# A helical minibinder against a Complex 1 LYR protein

This site on the Complex 1 LYR protein domain-containing protein from Saccharomycetales posed a mixed chemical problem: a binder had to cover leucine and aromatic side chains while accommodating the arginines and lysines among them. All structures and outcomes described here are model predictions, and none was measured.

Target sequence: MSTVVEHSAKDVLALYRSFLRNASKFGNYNFRSYFLRKTRDTFRENKNITDKEQIDKFFKQSQLDLAILKRQATISQMYHFDKTVVEKL

Starting binder: SIEDAMEFILEMLDFFQKFSSPEIVEKGRRAIRKAAKEAESEEEFLEMAVDIFDELIEILEEEEEEENQ

The predicted pose of the binder on its target:
């Protein structure tokens, strides 16, 4: 993937939608808070970028973060009974 | 919290402004703030936010289809 890609408004919103949908499934685990905070910090650091190469790099990194989130959300749903261990405090 | 999640999504919309018109961005901001007031839990708010982004995507897709026809 060496080619710089121009990203459409639709591509950006689809990325956001997928992130939020998977975050909502990610249960009560510490990683939901971690992913939301990390993503917020990344947007803040990149708020002022305008160069196509920097925007493409940011988008590609966000897609990698989304892939990690999807994998963790799937694992969390497979082990839903973890609730017994965490909530018996 | 709902407020923390709302602030996060509003920052996503600020970044999105680079790619879209102020009209679409402002529509998204109003909808997100309304959802934050109406939601009873963070999970409900995130689901409402997904629906809001679906609506914005549909608007953009309608504009693309009109150009192709």
């Amino acid at each position: 993937m060496s080619t710089v890609v121009e990203h459409s408004a639709k591509d950006v919103l689809a990325l956001y939608r997928s992130f939020l949908r998977n975050a909502s499934k990610f249960g009560n685990y510490n990683f939901r808070s971690y992913f939301l905070r990390k993503t917020r910090d990344t947007f803040r650091e990149n708020k002022n970028i305008t160069d196509k190469e920097q925007i493409d790099k940011f988008f590609k990194q966000s897609q990698l973060d989304l892939a990690i989130l999807k994998r963790q959300a799937t694992i969390s749903q497979m082990y839903h009974f973890d609730k017994t261990v965490v909530e018996k405090l | 919290s709902i407020e923390d999640a709302m602030e996060f999504i509003l920052e996503m919309l600020d970044f999105f402004q680079k790619f879209s018109s102020p009209e679409i961005v402002e529509k998204g901001r109003r909808a997100i703030r309304k959802a934050a007031k109406e939601a009873e839990s963070e999970e409900e708010f995130l689901e409402m936010a997904v629906d809001i982004f679906d609506e914005l995507i549909e608007i953009l897709e309608e504009e693309e289809e009109e150009e192709n026809q």

The 69-residue binder used helices 1 and 3. Its Phe8, Phe15, Phe16, Phe19 and Phe53 covered nonpolar surface, while its acidic residues met the target's positive charges. Each variant was made from, and compared with, the working design, meaning the best so far.

## The rim around target Ser24 and Arg32

E42H/E47L/E63L was predicted to bind better and became the working design. Binder Glu42 had formed a salt bridge with target Arg32; His42 hydrogen-bonded to that arginine and rested against target Tyr29. Leu47 made a new contact with target Ser24, while position 63 stayed out of the interface. Binder Glu43 lost its salt bridge, but Leu46 reached target Arg32 and Leu36. Broader packing may have outweighed the lost ion pairs.

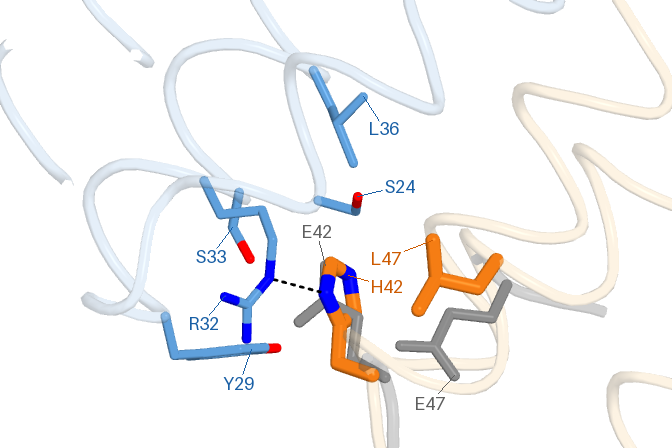
E42H/E47L near target Ser24, Tyr29 and Arg32, with old side chains gray, new ones orange and target residues blue. Here and below, any dashes link polar atoms that lie close in one sampled model; a bond that most other predictions lack is treated as absent in the text.

## The surface around target Tyr16

L13W/F15M/D54A was predicted to bind far worse. No reliable complex emerged, so its contacts could not be read. Binder Phe15 had lain against target Phe43, Ile49 and Phe58, Asp54 had paired with target Arg17, and binder Leu13 had only grazed target Tyr16. The lost ring, lost charge or added bulk could each have contributed.

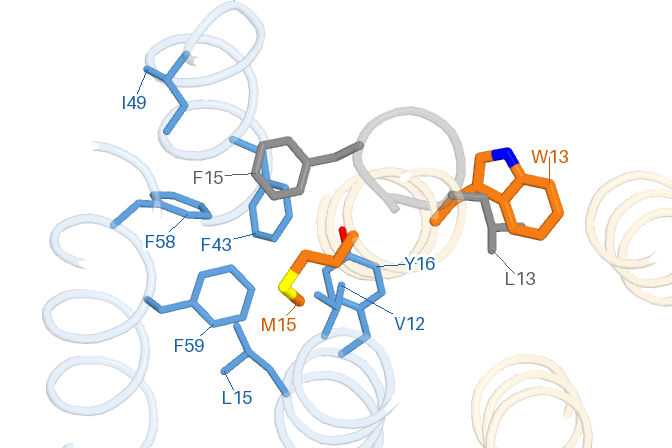
F15M/L13W laid onto the working design's pose, near target Tyr16, Phe43, Ile49 and Phe58.

With I9T/E11D/M12I, the modelled interface deteriorated. Binder Glu11 had formed salt bridges with target Arg40 and Arg44, and the shorter Asp11 made neither. Ile12 still touched target Tyr16 but lacked methionine's backbone hydrogen bond to it and its contacts with target Leu20 and Phe43. Thr9, like the isoleucine before it, met target Leu20. Reduced reach was one possible cause.

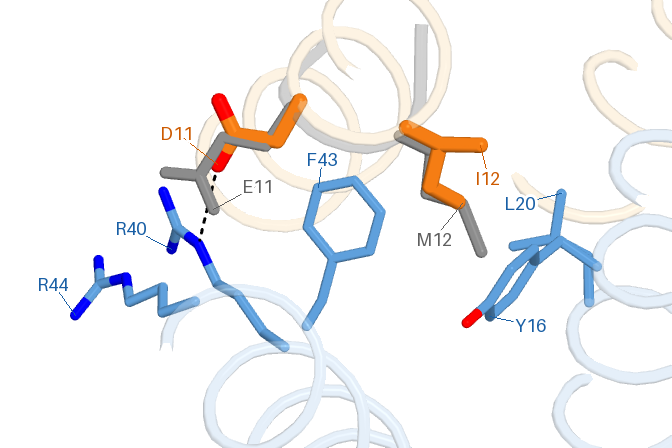
M12I/E11D with target Tyr16, Leu20, Arg40, Phe43 and Arg44.

E11D/M12I/Q69D also underperformed in silico. Here Asp11 kept the bridge to target Arg44 but not Arg40, and Ile12 again touched only target Tyr16. Binder position 69 made no stable contact in either form, which pointed to the two repeated mutations without separating them.

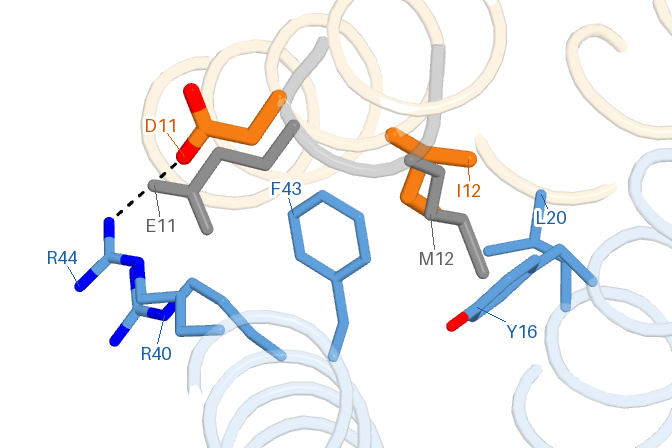
M12I/E11D in the variant carrying Q69D, beside target Tyr16, Phe43 and Arg44.

F53W/D54E/E64D was predicted to bind worse. Trp53 covered the same target residues as Phe53 (Leu13, Tyr16, Arg17 and Leu20), and Asp64 preserved the salt bridge to target Lys10. Glu54 lay against target Arg17 without aspartate's ion pair. Binder Phe8 and Phe16 lost contact with target Phe43 and Tyr16, respectively, perhaps because the larger ring shifted helix 1.

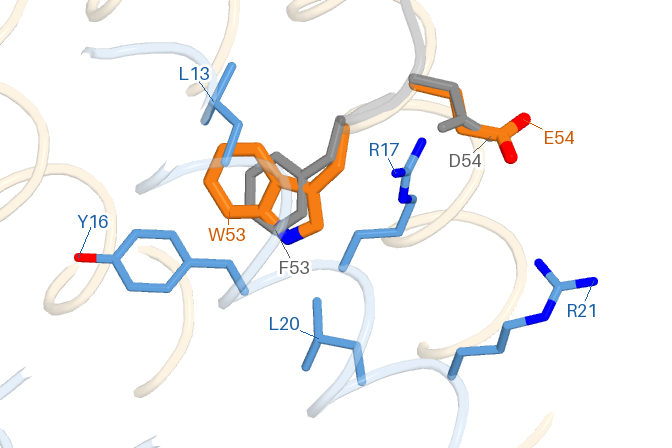
F53W/D54E facing target Leu13, Tyr16, Arg17 and Leu20.

## The ends and charged flanks of the interface

D4S/F19M/L47I underperformed in silico. Binder Phe19 had touched target His7, Ala9, Val12 and Ile55; Met19 gave up His7 and Ile55 while adding Ser8. Branched Ile47 largely withdrew from target Ser24, and binder position 4 still only brushed target Arg40. Poorer shape matching at either end could have been responsible.

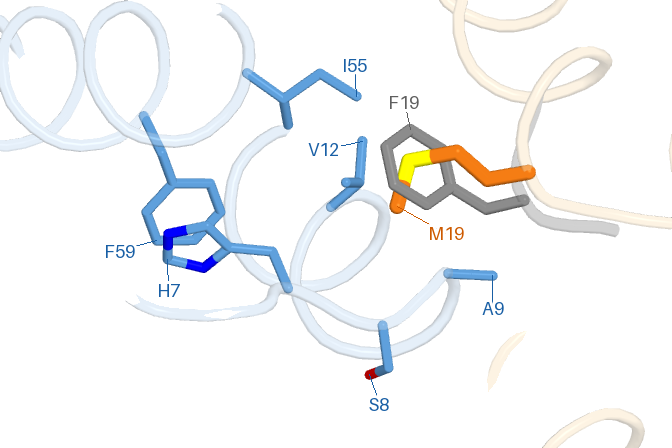
F19M among target His7, Ser8, Ala9, Val12 and Ile55.

Under E11N/H42W/L60E, the modelled interface deteriorated. Neutral Asn11 lost glutamate's salt bridges. Trp42 leaned on target Arg32 without histidine's hydrogen bond or its contact with target Tyr29. Glu60 kept target Ala9 but lost Lys10, so an opposite charge nearby did not guarantee an ion pair.

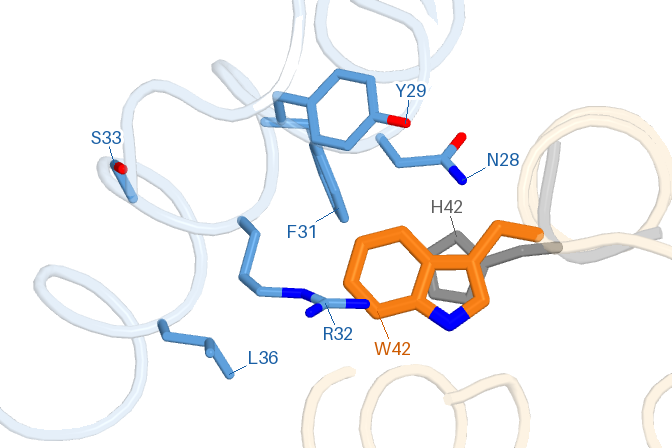
H42W beside target Tyr29, Arg32 and Leu36.

I9L/E11K/E61R was predicted to bind worse. Leu9 maintained the contact with target Leu20, but the other mutations reversed charges beside basic residues. Lys11 touched target Arg40 with the salt bridges gone, and Arg61 put a positive charge close to target Lys10, where glutamate had rested. Repulsion was a likely contributor.

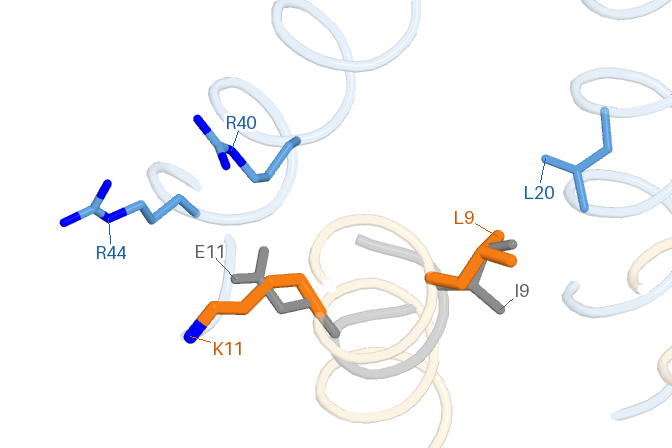
E11K/I9L with target Leu20, Arg40 and Arg44.

F19I/H42D/I57W underperformed the working design in silico. Of the phenylalanine's partners, Ile19 retained only target Val12. Asp42 exchanged histidine's hydrogen bond to target Arg32 for a salt bridge, and Trp57 kept isoleucine's contacts while hydrogen-bonding to the backbone of target Lys10. These polar gains apparently did not offset the lost packing.

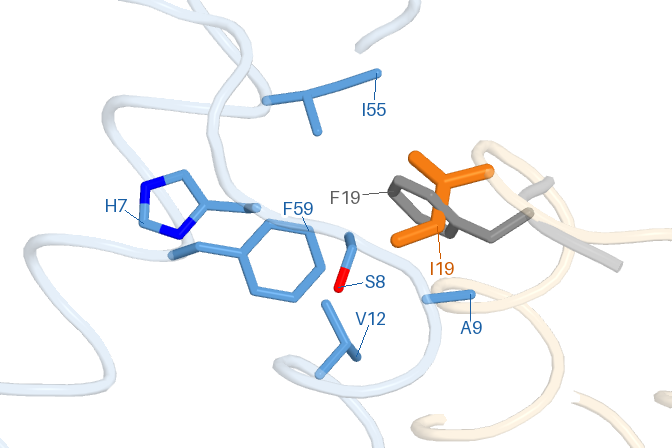
F19I near target His7, Ala9, Val12 and Ile55.

## The nonpolar centre and its borders

For L46I/F53M/L60Q, the modelled interface deteriorated. Ile46 held target Ser24 and Leu36 but no longer reached Ala23 or Arg32. Met53 kept all of phenylalanine's partners, though a flexible chain may fill that space less well than a ring. Gln60 added target Leu13 to leucine's contacts, while binder Glu64 lost its bridge to target Lys10.

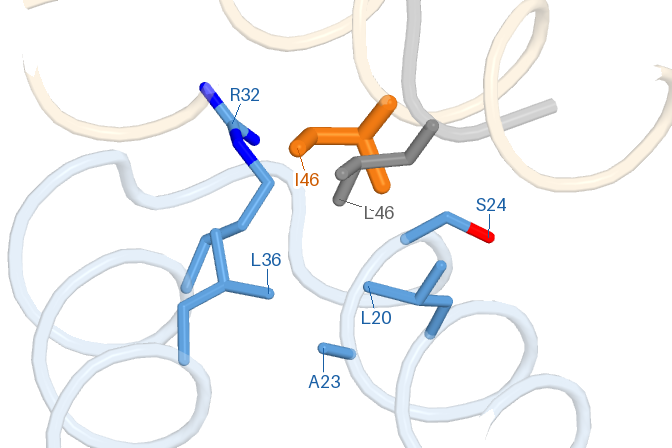
L46I with target Ala23, Ser24, Arg32 and Leu36.

S1G/F15Q/H42E was predicted to bind worse. Gln15 hydrogen-bonded to the backbone of target Phe43 and touched Lys47, but lost the ring's contacts with target Ile49 and Phe58. Glu42 regained a salt bridge to target Arg32 and left Tyr29, while Gly1 kept serine's backbone hydrogen bond to that tyrosine. Again, polar interactions seemed a poor exchange for ring packing.

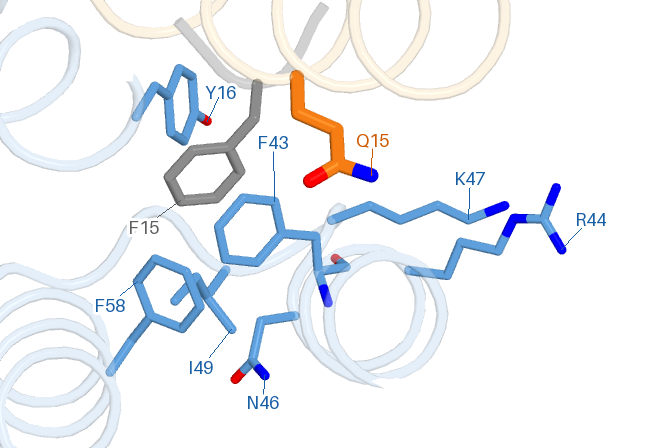
F15Q beside target Phe43, Lys47, Ile49 and Phe58.

M12I/E43Q outperformed the working design in silico, and both mutations were carried forward. Binder Glu43 had only skimmed the target, whereas Gln43 settled against target Ser24 and hydrogen-bonded to its backbone. Ile12 shed contacts as before, but binder Phe8 gained target Tyr16, and Phe15 gained target Val12 and Lys47. Binder Glu11 lost target Arg40 yet kept Arg44. Isoleucine was therefore tolerable here, making E11D the likelier liability in the earlier pairings.

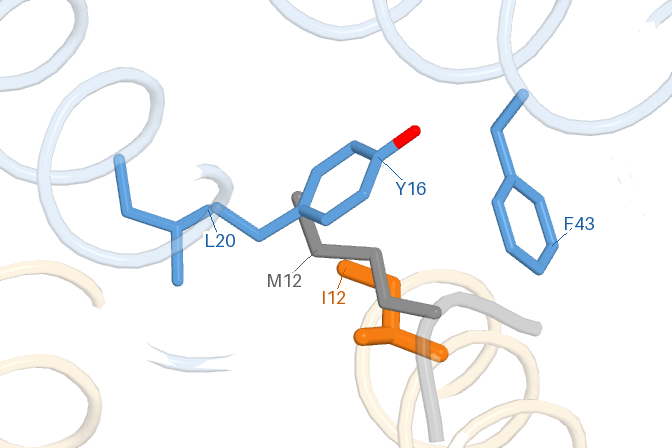
M12I with target Tyr16, Leu20 and Phe43.

With V50W/I57F, the modelled interface deteriorated sharply, and the binder could not be placed with confidence. Binder Val50 had fitted against target Arg17, Leu20 and Arg21, and Ile57 against target Lys10, Leu13 and Ala14. Larger rings may have crowded these closely apposed helices.

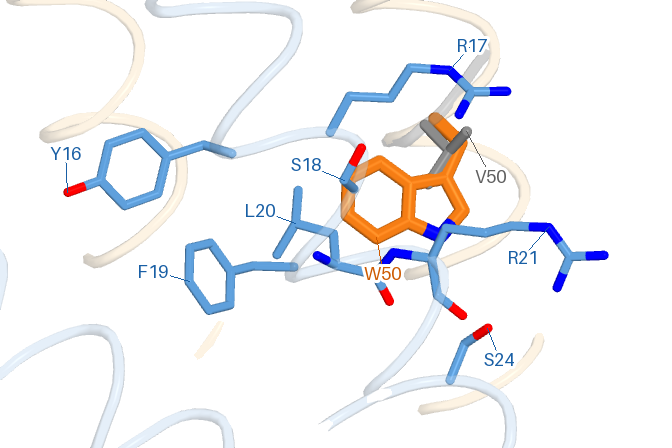
V50W laid onto the working design's pose, near target Arg17, Leu20 and Arg21.

D4E/F16T/D54E was predicted to bind better and became the working design. Binder Asp4 had lacked a stable partner; the longer Glu4 formed salt bridges with target Arg37 and Arg40. Thr16 touched target Val12 and Leu13, where phenylalanine had touched Ala9 and Leu13. Glu54 again kept contact with target Arg17 but lost the ion pair. The new bridges offered a plausible, though not isolated, explanation.

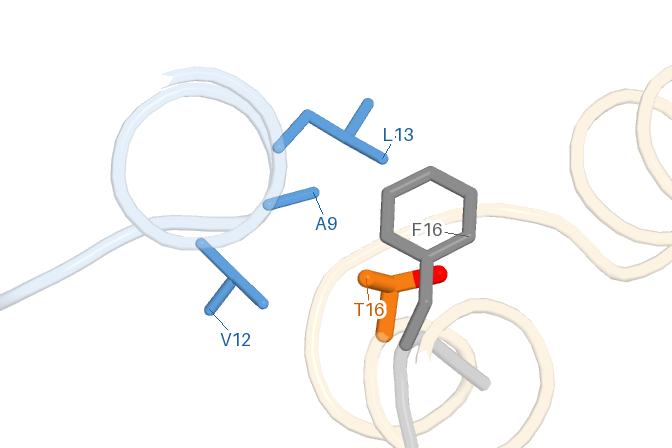
F16T facing target Ala9, Val12 and Leu13.

L46F/F53R/L60F underperformed by a wide margin in silico, leaving no trustworthy pose to inspect. Binder Phe53 had occupied a largely nonpolar patch beside target Arg17, probably a poor home for another positive charge. Replacing binder Leu46 near target Leu36, and Leu60 near target Ala9, also added bulk.

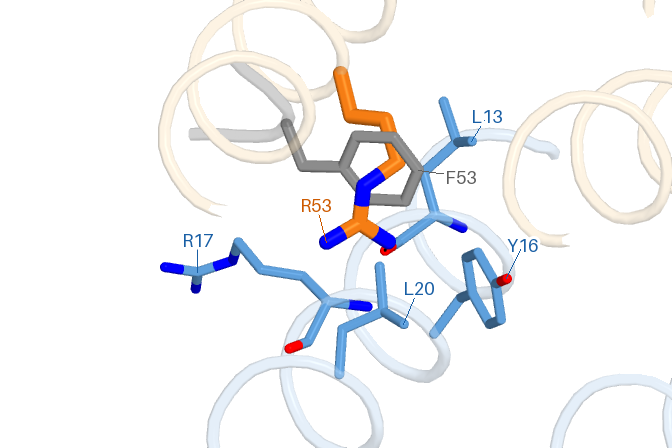
F53R with target Leu13, Tyr16, Arg17 and Leu20.

T16F/V25A left predicted binding about the same and was not carried forward. Restored Phe16 traded target Val12 for Ala9 and kept Leu13, while binder position 25, on helix 2, made no lasting contact. This suggested that F16T had contributed little to the earlier gain.

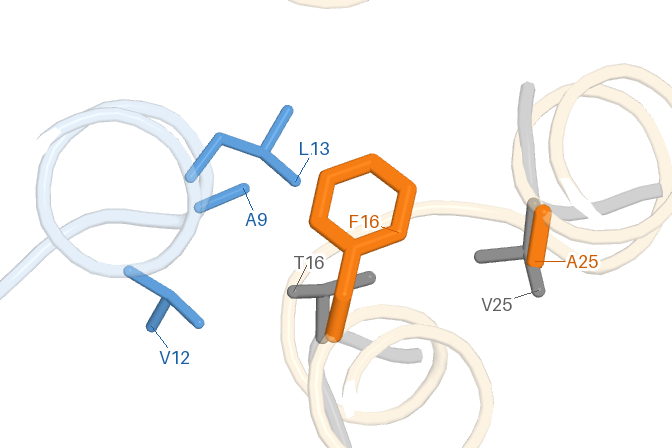
T16F/V25A, with target Ala9, Val12 and Leu13.

## The whole interface

The best design carried D4E/M12I/F16T/E42H/E43Q/E47L/D54E/E63L. It was predicted to bind far better than the starting binder, with a confidently modelled interface.

Final sequence: SIEEAMEFILEILDFTQKFSSPEIVEKGRRAIRKAAKEAESHQEFLLMAVDIFEELIEILEELEEEENQ

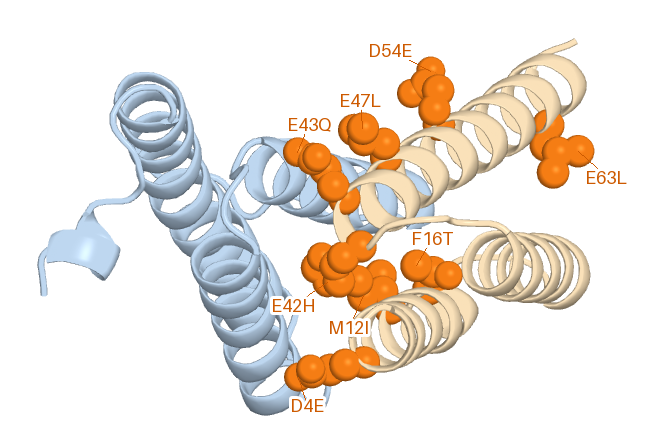
The final complex, with the target pale blue, the binder pale orange and side chains changed from the start as orange spheres.

Because mutations came in groups, preferences at single positions remained inferences. The predictions favored a core of binder Phe15, Phe19 and Phe53, alongside Phe8, which was never varied. Aliphatic Leu46, Val50, Ile57 and Leu60 supported it, and position 16 accepted threonine or phenylalanine. At the edges, they favored glutamates at binder positions 4 and 11, reaching target Arg37, Arg40 and Arg44, and binder His42, Gln43 and Leu47 against target Ser24, Tyr29 and Arg32. They disfavored variants that replaced the core phenylalanines, put large rings at the aliphatic positions of helix 3, shortened binder Glu11, or brought positive charge up to this basic surface.